The binder covers a patch of a PTS sugar transporter subunit IIA from Enterococcaceae, where helices bearing hydrophobic side chains and arginines lie beside a glycine-rich loop. All structures and binding effects described here are computed predictions rather than measurements.

Target sequence: MRQPILILTHGGWGEHLLASIKMIVGAVEEVYEVPLAPEDNLNDYIERVDQRIKALTWSDQLLILTDIKGGTTSNVALRLSREYQILAISGLNTALLLEAIMKQTAPFTESTGQELLAASQANNVILEIPKIN

Starting design, a 92-residue minibinder: MTEEEKVEKALKLLKKIYDEAKSKSTGGDPGIIDSDDYLDEINEVGEIFGLDLDKKEKFDLHFVALSAESDESLKENLVDLLKEIKEEKEAQ

Predicted complex (target, then binder):
């Protein structure tokens, strides 16, 4: 069963990132976003994220991808990790989301976080023309 | 040091988080406030009360200050959280 991925972003740009991912890999399932809107306060956002989590079913840990460390999205994910088994990773980008989607066919376990982080970090490079022997 | 003095000392430390959250606040969102930036203050709160805080308890202290709506609620929520932490550690 394909595991859900929950995306938390300031302003809801995860929707556009997901559309870009679909151009790369085709159909994508079980990826959901709870955007933080400019009008949101912290408690209302907690409640909206909590309501989304209650509508999901997953094995082992719920994967939550957030945009930025220390932002309200990340602090809410950590707050809710008191009540749910959550694997939370900040720094949402194309590589992180793509790797998470590729792993949806199995539960997100304790080792998954480091694997996702490594895949994301490997894509953050200074582009150089390769050396030719 | 009395319990009241300990609470007031801890409040001064956590108020740094609370004040930053209030200064950055737009529409009730506290902005970017990372718990790693306040670990020294959080650890000192643990030392004041002789508590060996785990990572979740450290984040809970941070979040109490981040999410507090007033100085009065900050104090009330801090006292409640410290009581909960003490009870959990005594039950171990």
């Amino acid at each position: 069963m394909r595991q859900p991925i929950l995306i938390l972003t300031h302003g809801g740009w995860g929707e556009h990132l997901l559309a870009s991912i679909k151009m790369i890999v085709g159909a994508v399932e079980e990826v959901y976003e709870v955007p933080l809107a400019p009008e949101d306060n912290l408690n209302d956002y907690i409640e909206r994220v909590d309501q989304r989590i209650k509508a999901l079913t997953w094995s082992d840990q719920l994967l939550i991808l957030t945009d930025i460390k220390g932002g309200t999205t990340s602090n809410v994910a950590l707050r809710l990790s008191r009540e749910y088994q959550i694997l939370a990773i900040s720094g949402l980008n194309t590589a992180l989301l793509l790797e998470a989607i590729m792993k949806q066919t199995a539960p997100f376990t304790e080792s998954t976080g480091q694997e996702l982080l490594a895949a994301s970090q490997a894509n953050n490079v200074i582009l150089e023309i390769p050396k030719i022997n | 040091m009395t319990e009241e003095e300990k609470v007031e000392k801890a409040l001064k430390l956590l108020k740094k988080i609370y004040d930053e959250a209030k200064s950055k606040s737009t529409g009730g969102d506290p902005g970017i406030i990372d718990s790693d930036d306040y670990l020294d203050e959080i650890n000192e709160v643990g030392e004041i009360f002789g508590l060996d805080l785990d990572k979740k308890e450290k984040f809970d202290l941070h979040f109490v200050a981040l999410s507090a709506e007033s100085d009065e609620s900050l104090k009330e929520n801090l006292v409640d959280l410290l009581k909960e932490i003490k009870e959990e550690k005594e039950a171990q």

The binder's third helix lies against the target's helices from Leu42 to Arg82, while a binder loop follows the target's loop from Ile68 to Gly71. Each variant mutates the best binder so far, the incumbent, and is compared with it.

## Variant 1

Asp60Tyr replaces a salt bridge partner of the target's Arg82, and Leu66Ser shortens a side chain resting on the target's Asn75. The predicted effect on binding is strongly unfavorable. No reliable bound arrangement emerges. Losing either the charge or the hydrophobic bulk could be responsible.

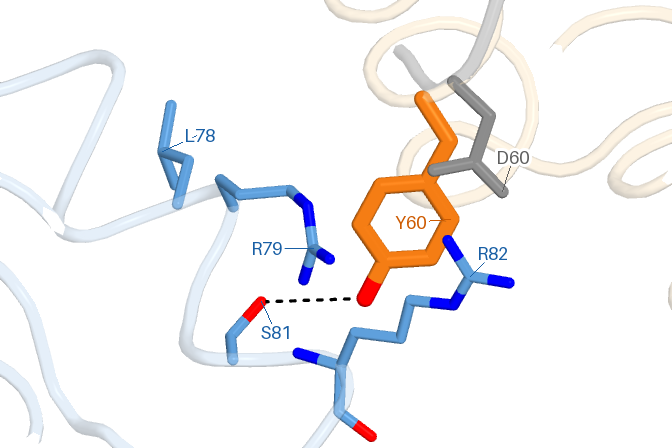
Asp60Tyr near the target's Leu78, Arg79, Ser81 and Arg82, with the old side chain gray, the new one orange and target residues blue. Throughout, dashed lines are the polar contacts of just the one model drawn; the description keeps to bonds found in a majority of the models.

## Variant 2

Phe63Leu alters a ring that packs against the target's Leu42, Ile46, Asn75 and Arg79. The modelled interaction loses strength against the incumbent. Of those partners, leucine keeps only Arg79, although the binder's Asp29 gains a backbone hydrogen bond to the target's Asp40. Hydrophobicity alone seems insufficient here: the site probably needs the ring's reach and breadth.

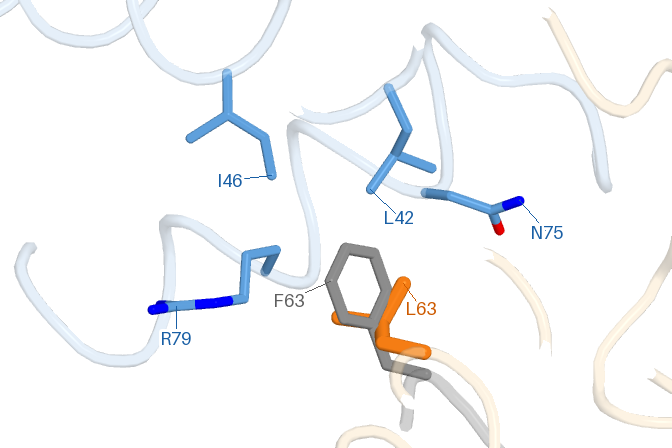
Phe63Leu with the target's Leu42, Ile46, Asn75 and Arg79.

## Variant 3

Ile33Arg changes a loop residue whose backbone hydrogen-bonds to the target's Gly70 and Asn75, while Asp60Glu lengthens the acid paired with the target's Arg82. Together they render the binder far less potent in the prediction. The complex cannot be modelled with confidence. A long cation may unsettle the loop, but its effect is not separated from the glutamate's.

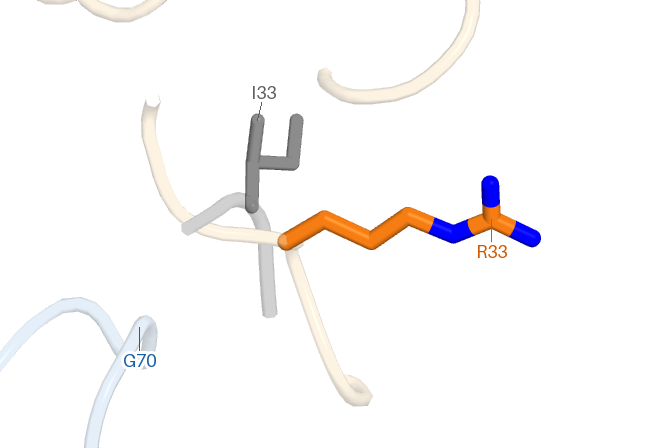
Ile33Arg beside the target's Gly70.

## Variant 4

Lys56Glu reverses a charge that grazes the target's Arg82, and Phe63Gln makes a polar residue of the ring lying on the target's Leu42, Ile46, Asn75 and Arg79. The computed effect is strongly unfavorable. The binder finds no convincing placement. Given variant 2, the missing ring is the likelier cause, though the glutamate may contribute.

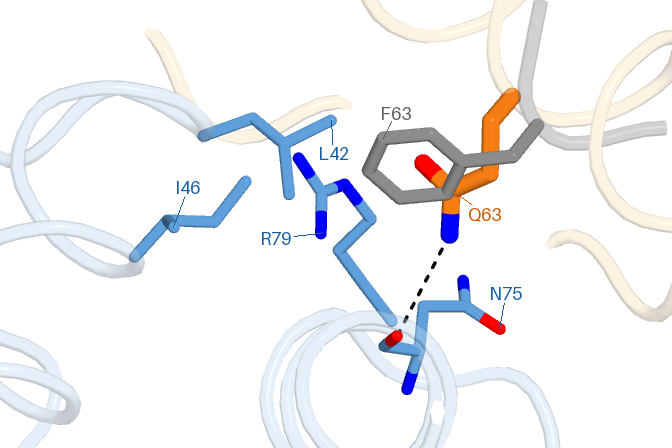
Phe63Gln with the target's Leu42, Ile46, Asn75 and Arg79.

## Variant 5

Ile32Leu reshapes a contact with the target's Ile68 and Gly70, Asp36Leu removes a salt bridge partner of its Lys69, and Phe59Val shrinks a ring lying on its Asn75, Leu78 and Arg79. The predicted interaction is far weaker than the incumbent's. No dependable binding mode remains, perhaps because the loop and helix contacts are disturbed at once.

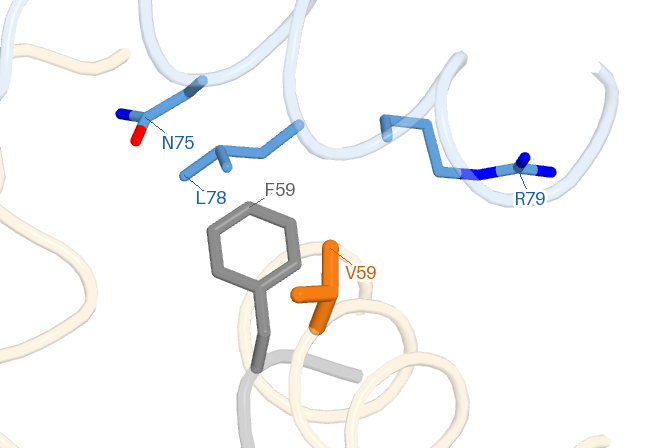
Phe59Val with the target's Asn75, Leu78 and Arg79.

## Variant 6

Asp36Glu extends the acid paired with the target's Lys69. Phe63Ala strips the ring from the target's Leu42, Ile46, Asn75 and Arg79, and Leu66Gln puts an amide in place of the leucine on its Asn75. These mutations are expected to make the binder much less potent. Its position on the target becomes uncertain, plausibly because the third helix loses much of its hydrophobic face.

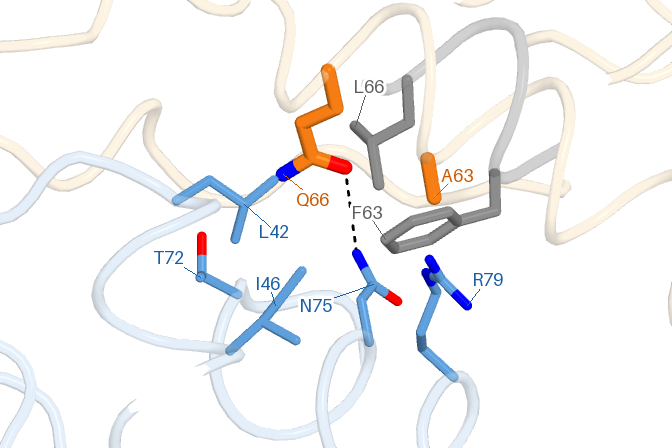
Phe63Ala and Leu66Gln with the target's Leu42, Ile46, Thr72, Asn75 and Arg79.

## Variant 7

Gly31Ile adds bulk where the binder skims the target's Gly70, Gly71 and Thr72. Asp34Ser replaces a residue that packs on the target's Lys69 and Gly70 and pairs with the lysine's charge. Asn43Ser changes a binder position without steady target contact. The predicted effect is strongly unfavorable. No trustworthy complex results. The loop may need glycine's flexibility, a larger residue at 34, or both.

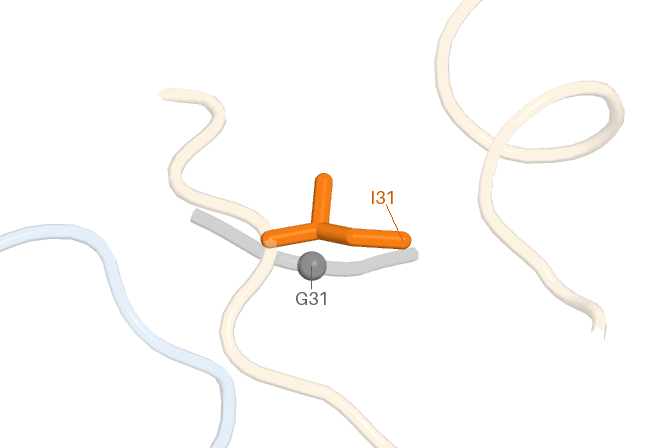
Gly31Ile, with no target residue close enough to be drawn.

## Variant 8

Glu69Asp shortens a binder loop residue that only brushes the target's Asn43. The modelled interaction keeps roughly the incumbent's strength. Aspartate makes no lasting target contact, suggesting that the original touch contributes little.

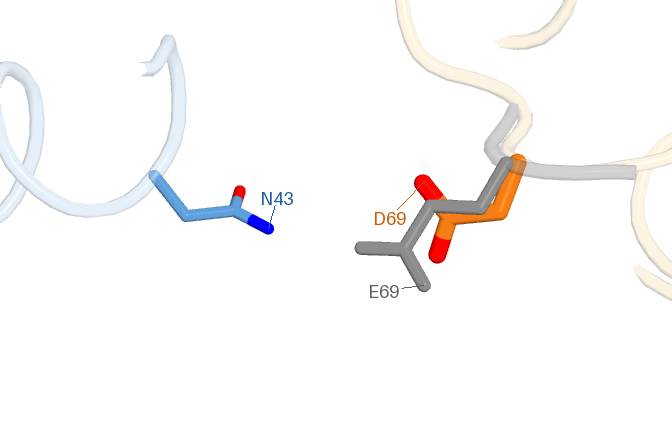
Glu69Asp near the target's Asn43.

## Variant 9

Asp34Tyr replaces the acid that packs on the target's Lys69 and Gly70 and forms a salt bridge with that lysine. Ile48Val changes a position with no steady target contact, and Lys56Phe one that grazes the target's Arg82. The combination lowers the binder's predicted potency.

Tyr34 keeps the packing without the salt bridge, Phe56 rests on the target's Arg82, and the binder's Gly28 gains a backbone hydrogen bond to the target's Leu42. However, the binder's Ile33 and Phe59 both lose contact with the target's Asn75. The binder may sit slightly differently, and no single mutation can be blamed.

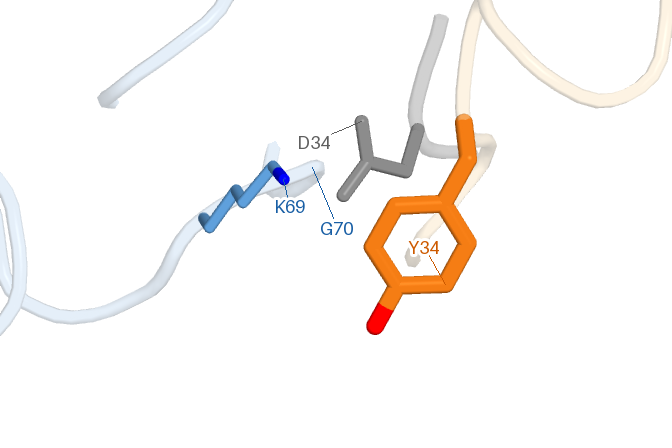
Asp34Tyr with the target's Lys69 and Gly70.

## Variant 10

Asp36Glu lengthens the salt bridge partner of the target's Lys69, and Lys56Phe replaces the lysine at the edge of its Arg82. The computed effect on binding is essentially null. Glu36 preserves the bridge, Phe56 packs against that arginine, and the binder's Leu66 now reaches the target's Leu42. Both mutations appear tolerated, but the added packing brings no clear benefit.

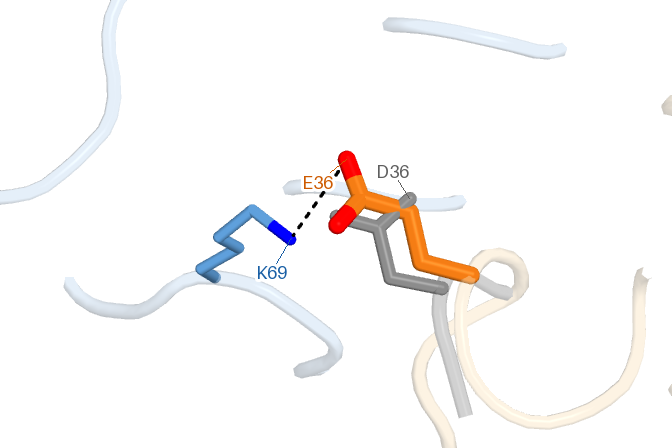
Asp36Glu with the target's Lys69.

## Variant 11

Lys56Gln, alone, neutralizes the side chain that lightly touches the target's Arg82. The predicted interaction gains strength, and this variant becomes the incumbent. Gln56 hydrogen-bonds to the backbone of the target's Leu78 and packs against its Ser81 and Arg82. Removing a positive charge beside arginine may help, but phenylalanine also does that without evident gain, so the amide's fit and hydrogen bond are the likelier explanation.

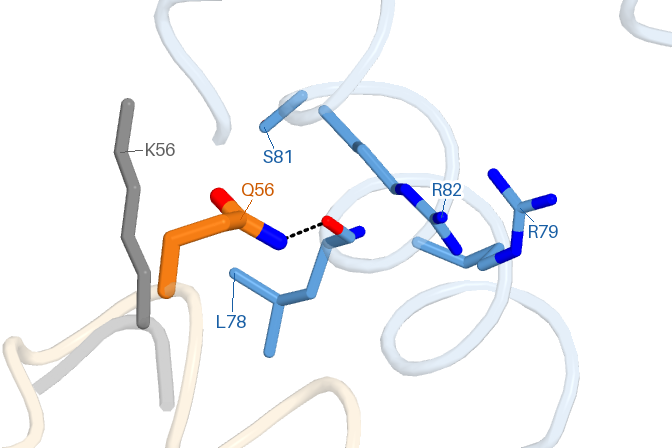
Lys56Gln with the target's Leu78, Arg79, Ser81 and Arg82.

## Variant 12

Asp29Ala removes a side chain hydrogen-bonded to the target's Thr72, Asp60Glu extends the acid paired with its Arg82, and Ser67Gly trims a residue barely reaching its Leu42. The binder is predicted to become less potent.

Glu60 bridges to the target's Arg79 and Arg82, Ala29 packs on its Thr72, and the backbones of the binder's Ala29 and Pro30 bond to the target's Asp40 and Thr72, respectively. Yet the binder loses Gln56's hydrogen bond, Ile33's bond to the target's Asn75 and Asp34's packing on the target's Gly70. These losses may outweigh the gains, and glycine may also loosen the helix.

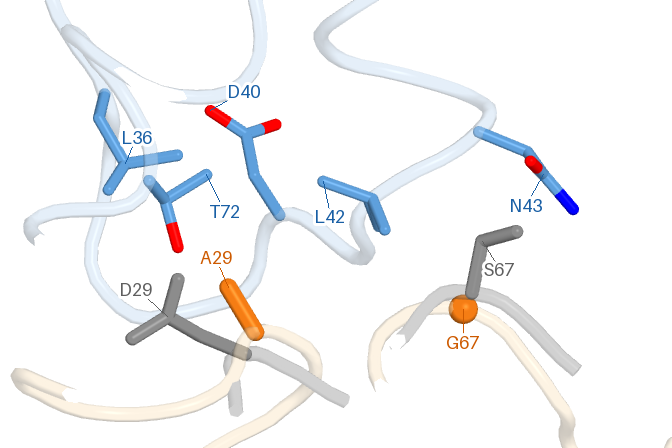
Asp29Ala and Ser67Gly with the target's Leu36, Asp40, Leu42, Asn43 and Thr72.

## Variant 13

Ile32Val shortens a contact with the target's Ile68 and Gly70. Phe63Leu again replaces the ring on the target's Leu42, Ile46, Asn75 and Arg79, and Glu84Val removes an acid paired with its Arg82 in the incumbent. The predicted effect is strongly unfavorable.

On the target, Val32 touches Gly70 and Gly71 but misses Ile68, Leu63 retains only Arg79, and Val84 holds nothing steadily. The binder's Gln56 also loses its hydrogen bond and its packing on the target's Ser81, and Leu66 leaves the target's Asn75. The damage seen in variant 2 is probably compounded by these other losses.

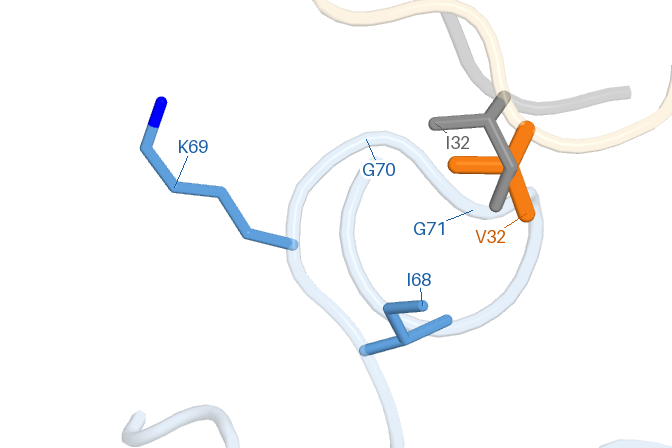
Ile32Val with the target's Ile68, Lys69, Gly70 and Gly71.

## Variant 14

Gly31Ala adds a methyl group where the binder skims the target's Gly70, Gly71 and Thr72, and Glu69Lys reverses a charge near the target's Asn43. The modelled interaction falls far below the incumbent's strength. Ala31 only grazes the target's Gly70, and the new lysine still just brushes its Asn43. Such small contact changes do not explain the drop. Loop strain or added positive charge facing a basic patch might.

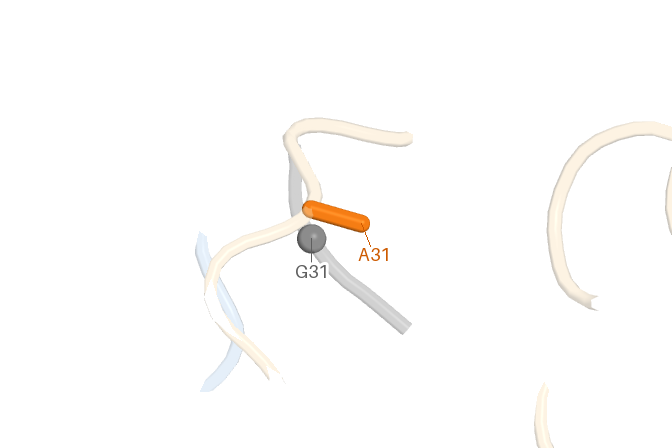
Gly31Ala, with no target residue near enough to be shown.

## Variant 15

Asp34Tyr and Asp36Glu change the acids that form salt bridges with the target's Lys69, the first of which also packs on that lysine and the target's Gly70. The pair raises predicted potency and is carried forward with Gln56 in the new incumbent.

Tyr34 keeps the packing while Glu36 maintains a salt bridge. The backbone of the binder's Ser67 gains a hydrogen bond to the target's Asn43, as Ile33 loses its bond to the target's Asn75. A ring against the lysine's aliphatic stem may complement a longer acid at its tip. Tyr34 also appears in the weaker variant 9, so any benefit seems to depend on the accompanying residues.

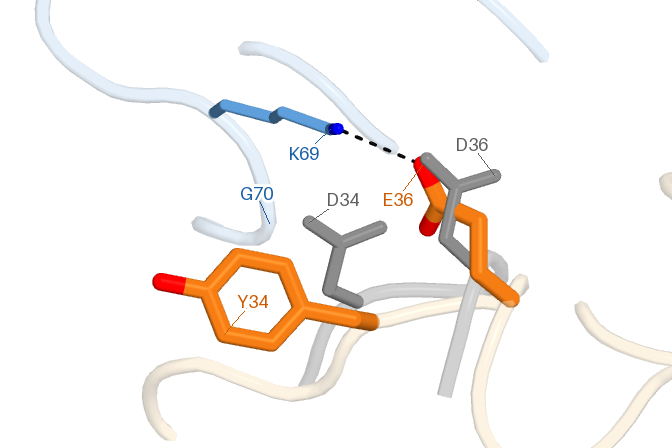
Asp34Tyr and Asp36Glu with the target's Lys69 and Gly70.

## Variant 16

Lys55Glu, Glu57Asp and Glu90Ala all change binder residues that lack steady target contact. The computed effect is favorable, and all three are retained.

Asp57 forms a salt bridge with the target's Arg82, while Glu55 and Ala90 remain out of steady contact. The binder's Asp60 now also packs and pairs with the target's Arg79, and Phe63 extends its packing to the target's Val76. A more acidic helix plausibly suits these arginines, though the credit belongs to the mutations as a group.

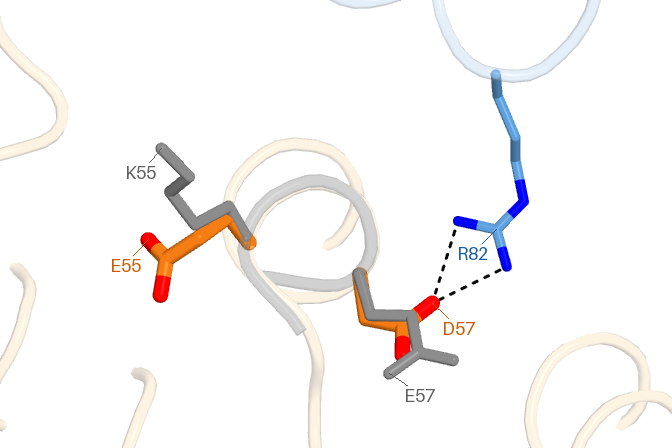
Glu57Asp and Lys55Glu with the target's Arg82.

## What the target favors

Variant 16 is the best overall, with a confidently modelled interface and far better predicted binding than the start. It carries Asp34Tyr, Asp36Glu, Lys55Glu, Lys56Gln, Glu57Asp and Glu90Ala.

Final design: MTEEEKVEKALKLLKKIYDEAKSKSTGGDPGIIYSEDYLDEINEVGEIFGLDLDEQDKFDLHFVALSAESDESLKENLVDLLKEIKEEKAAQ

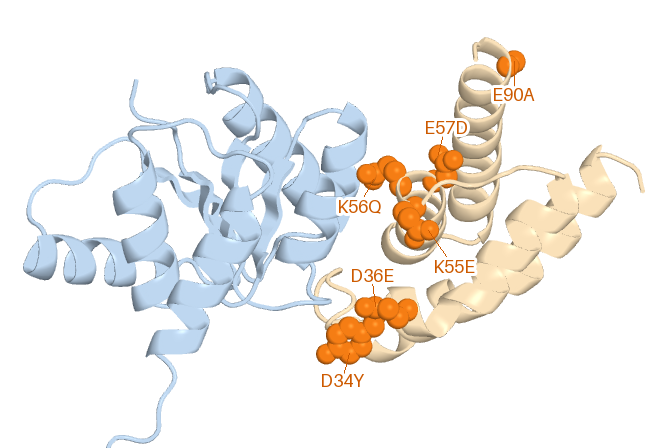
The whole final complex, with the target pale blue, the binder pale orange and side chains that differ from the start as orange spheres.

The predictions favor a hydrophobic helix face bordered by acids. The binder's Phe63 spans the target's Leu42, Ile46, Asn75, Val76 and Arg79, and every variant replacing it fares worse. Phe59 and Leu66 flank it, although they are only changed alongside other mutations. At binder position 56, a neutral amide that reaches the backbone of the target's Leu78 is favored. The binder's Asp57, Asp60, Glu84 and Glu88 pair with the target's Arg82, and Asp60 also with its Arg79.

Along the target's loop, the predictions favor keeping the binder's Gly31, Ile32 and Ile33, with Tyr34 and Glu36 together at the target's Lys69. They argue against smaller or polar replacements on the hydrophobic face and, more tentatively, against a side chain at binder position 31 or added positive charge.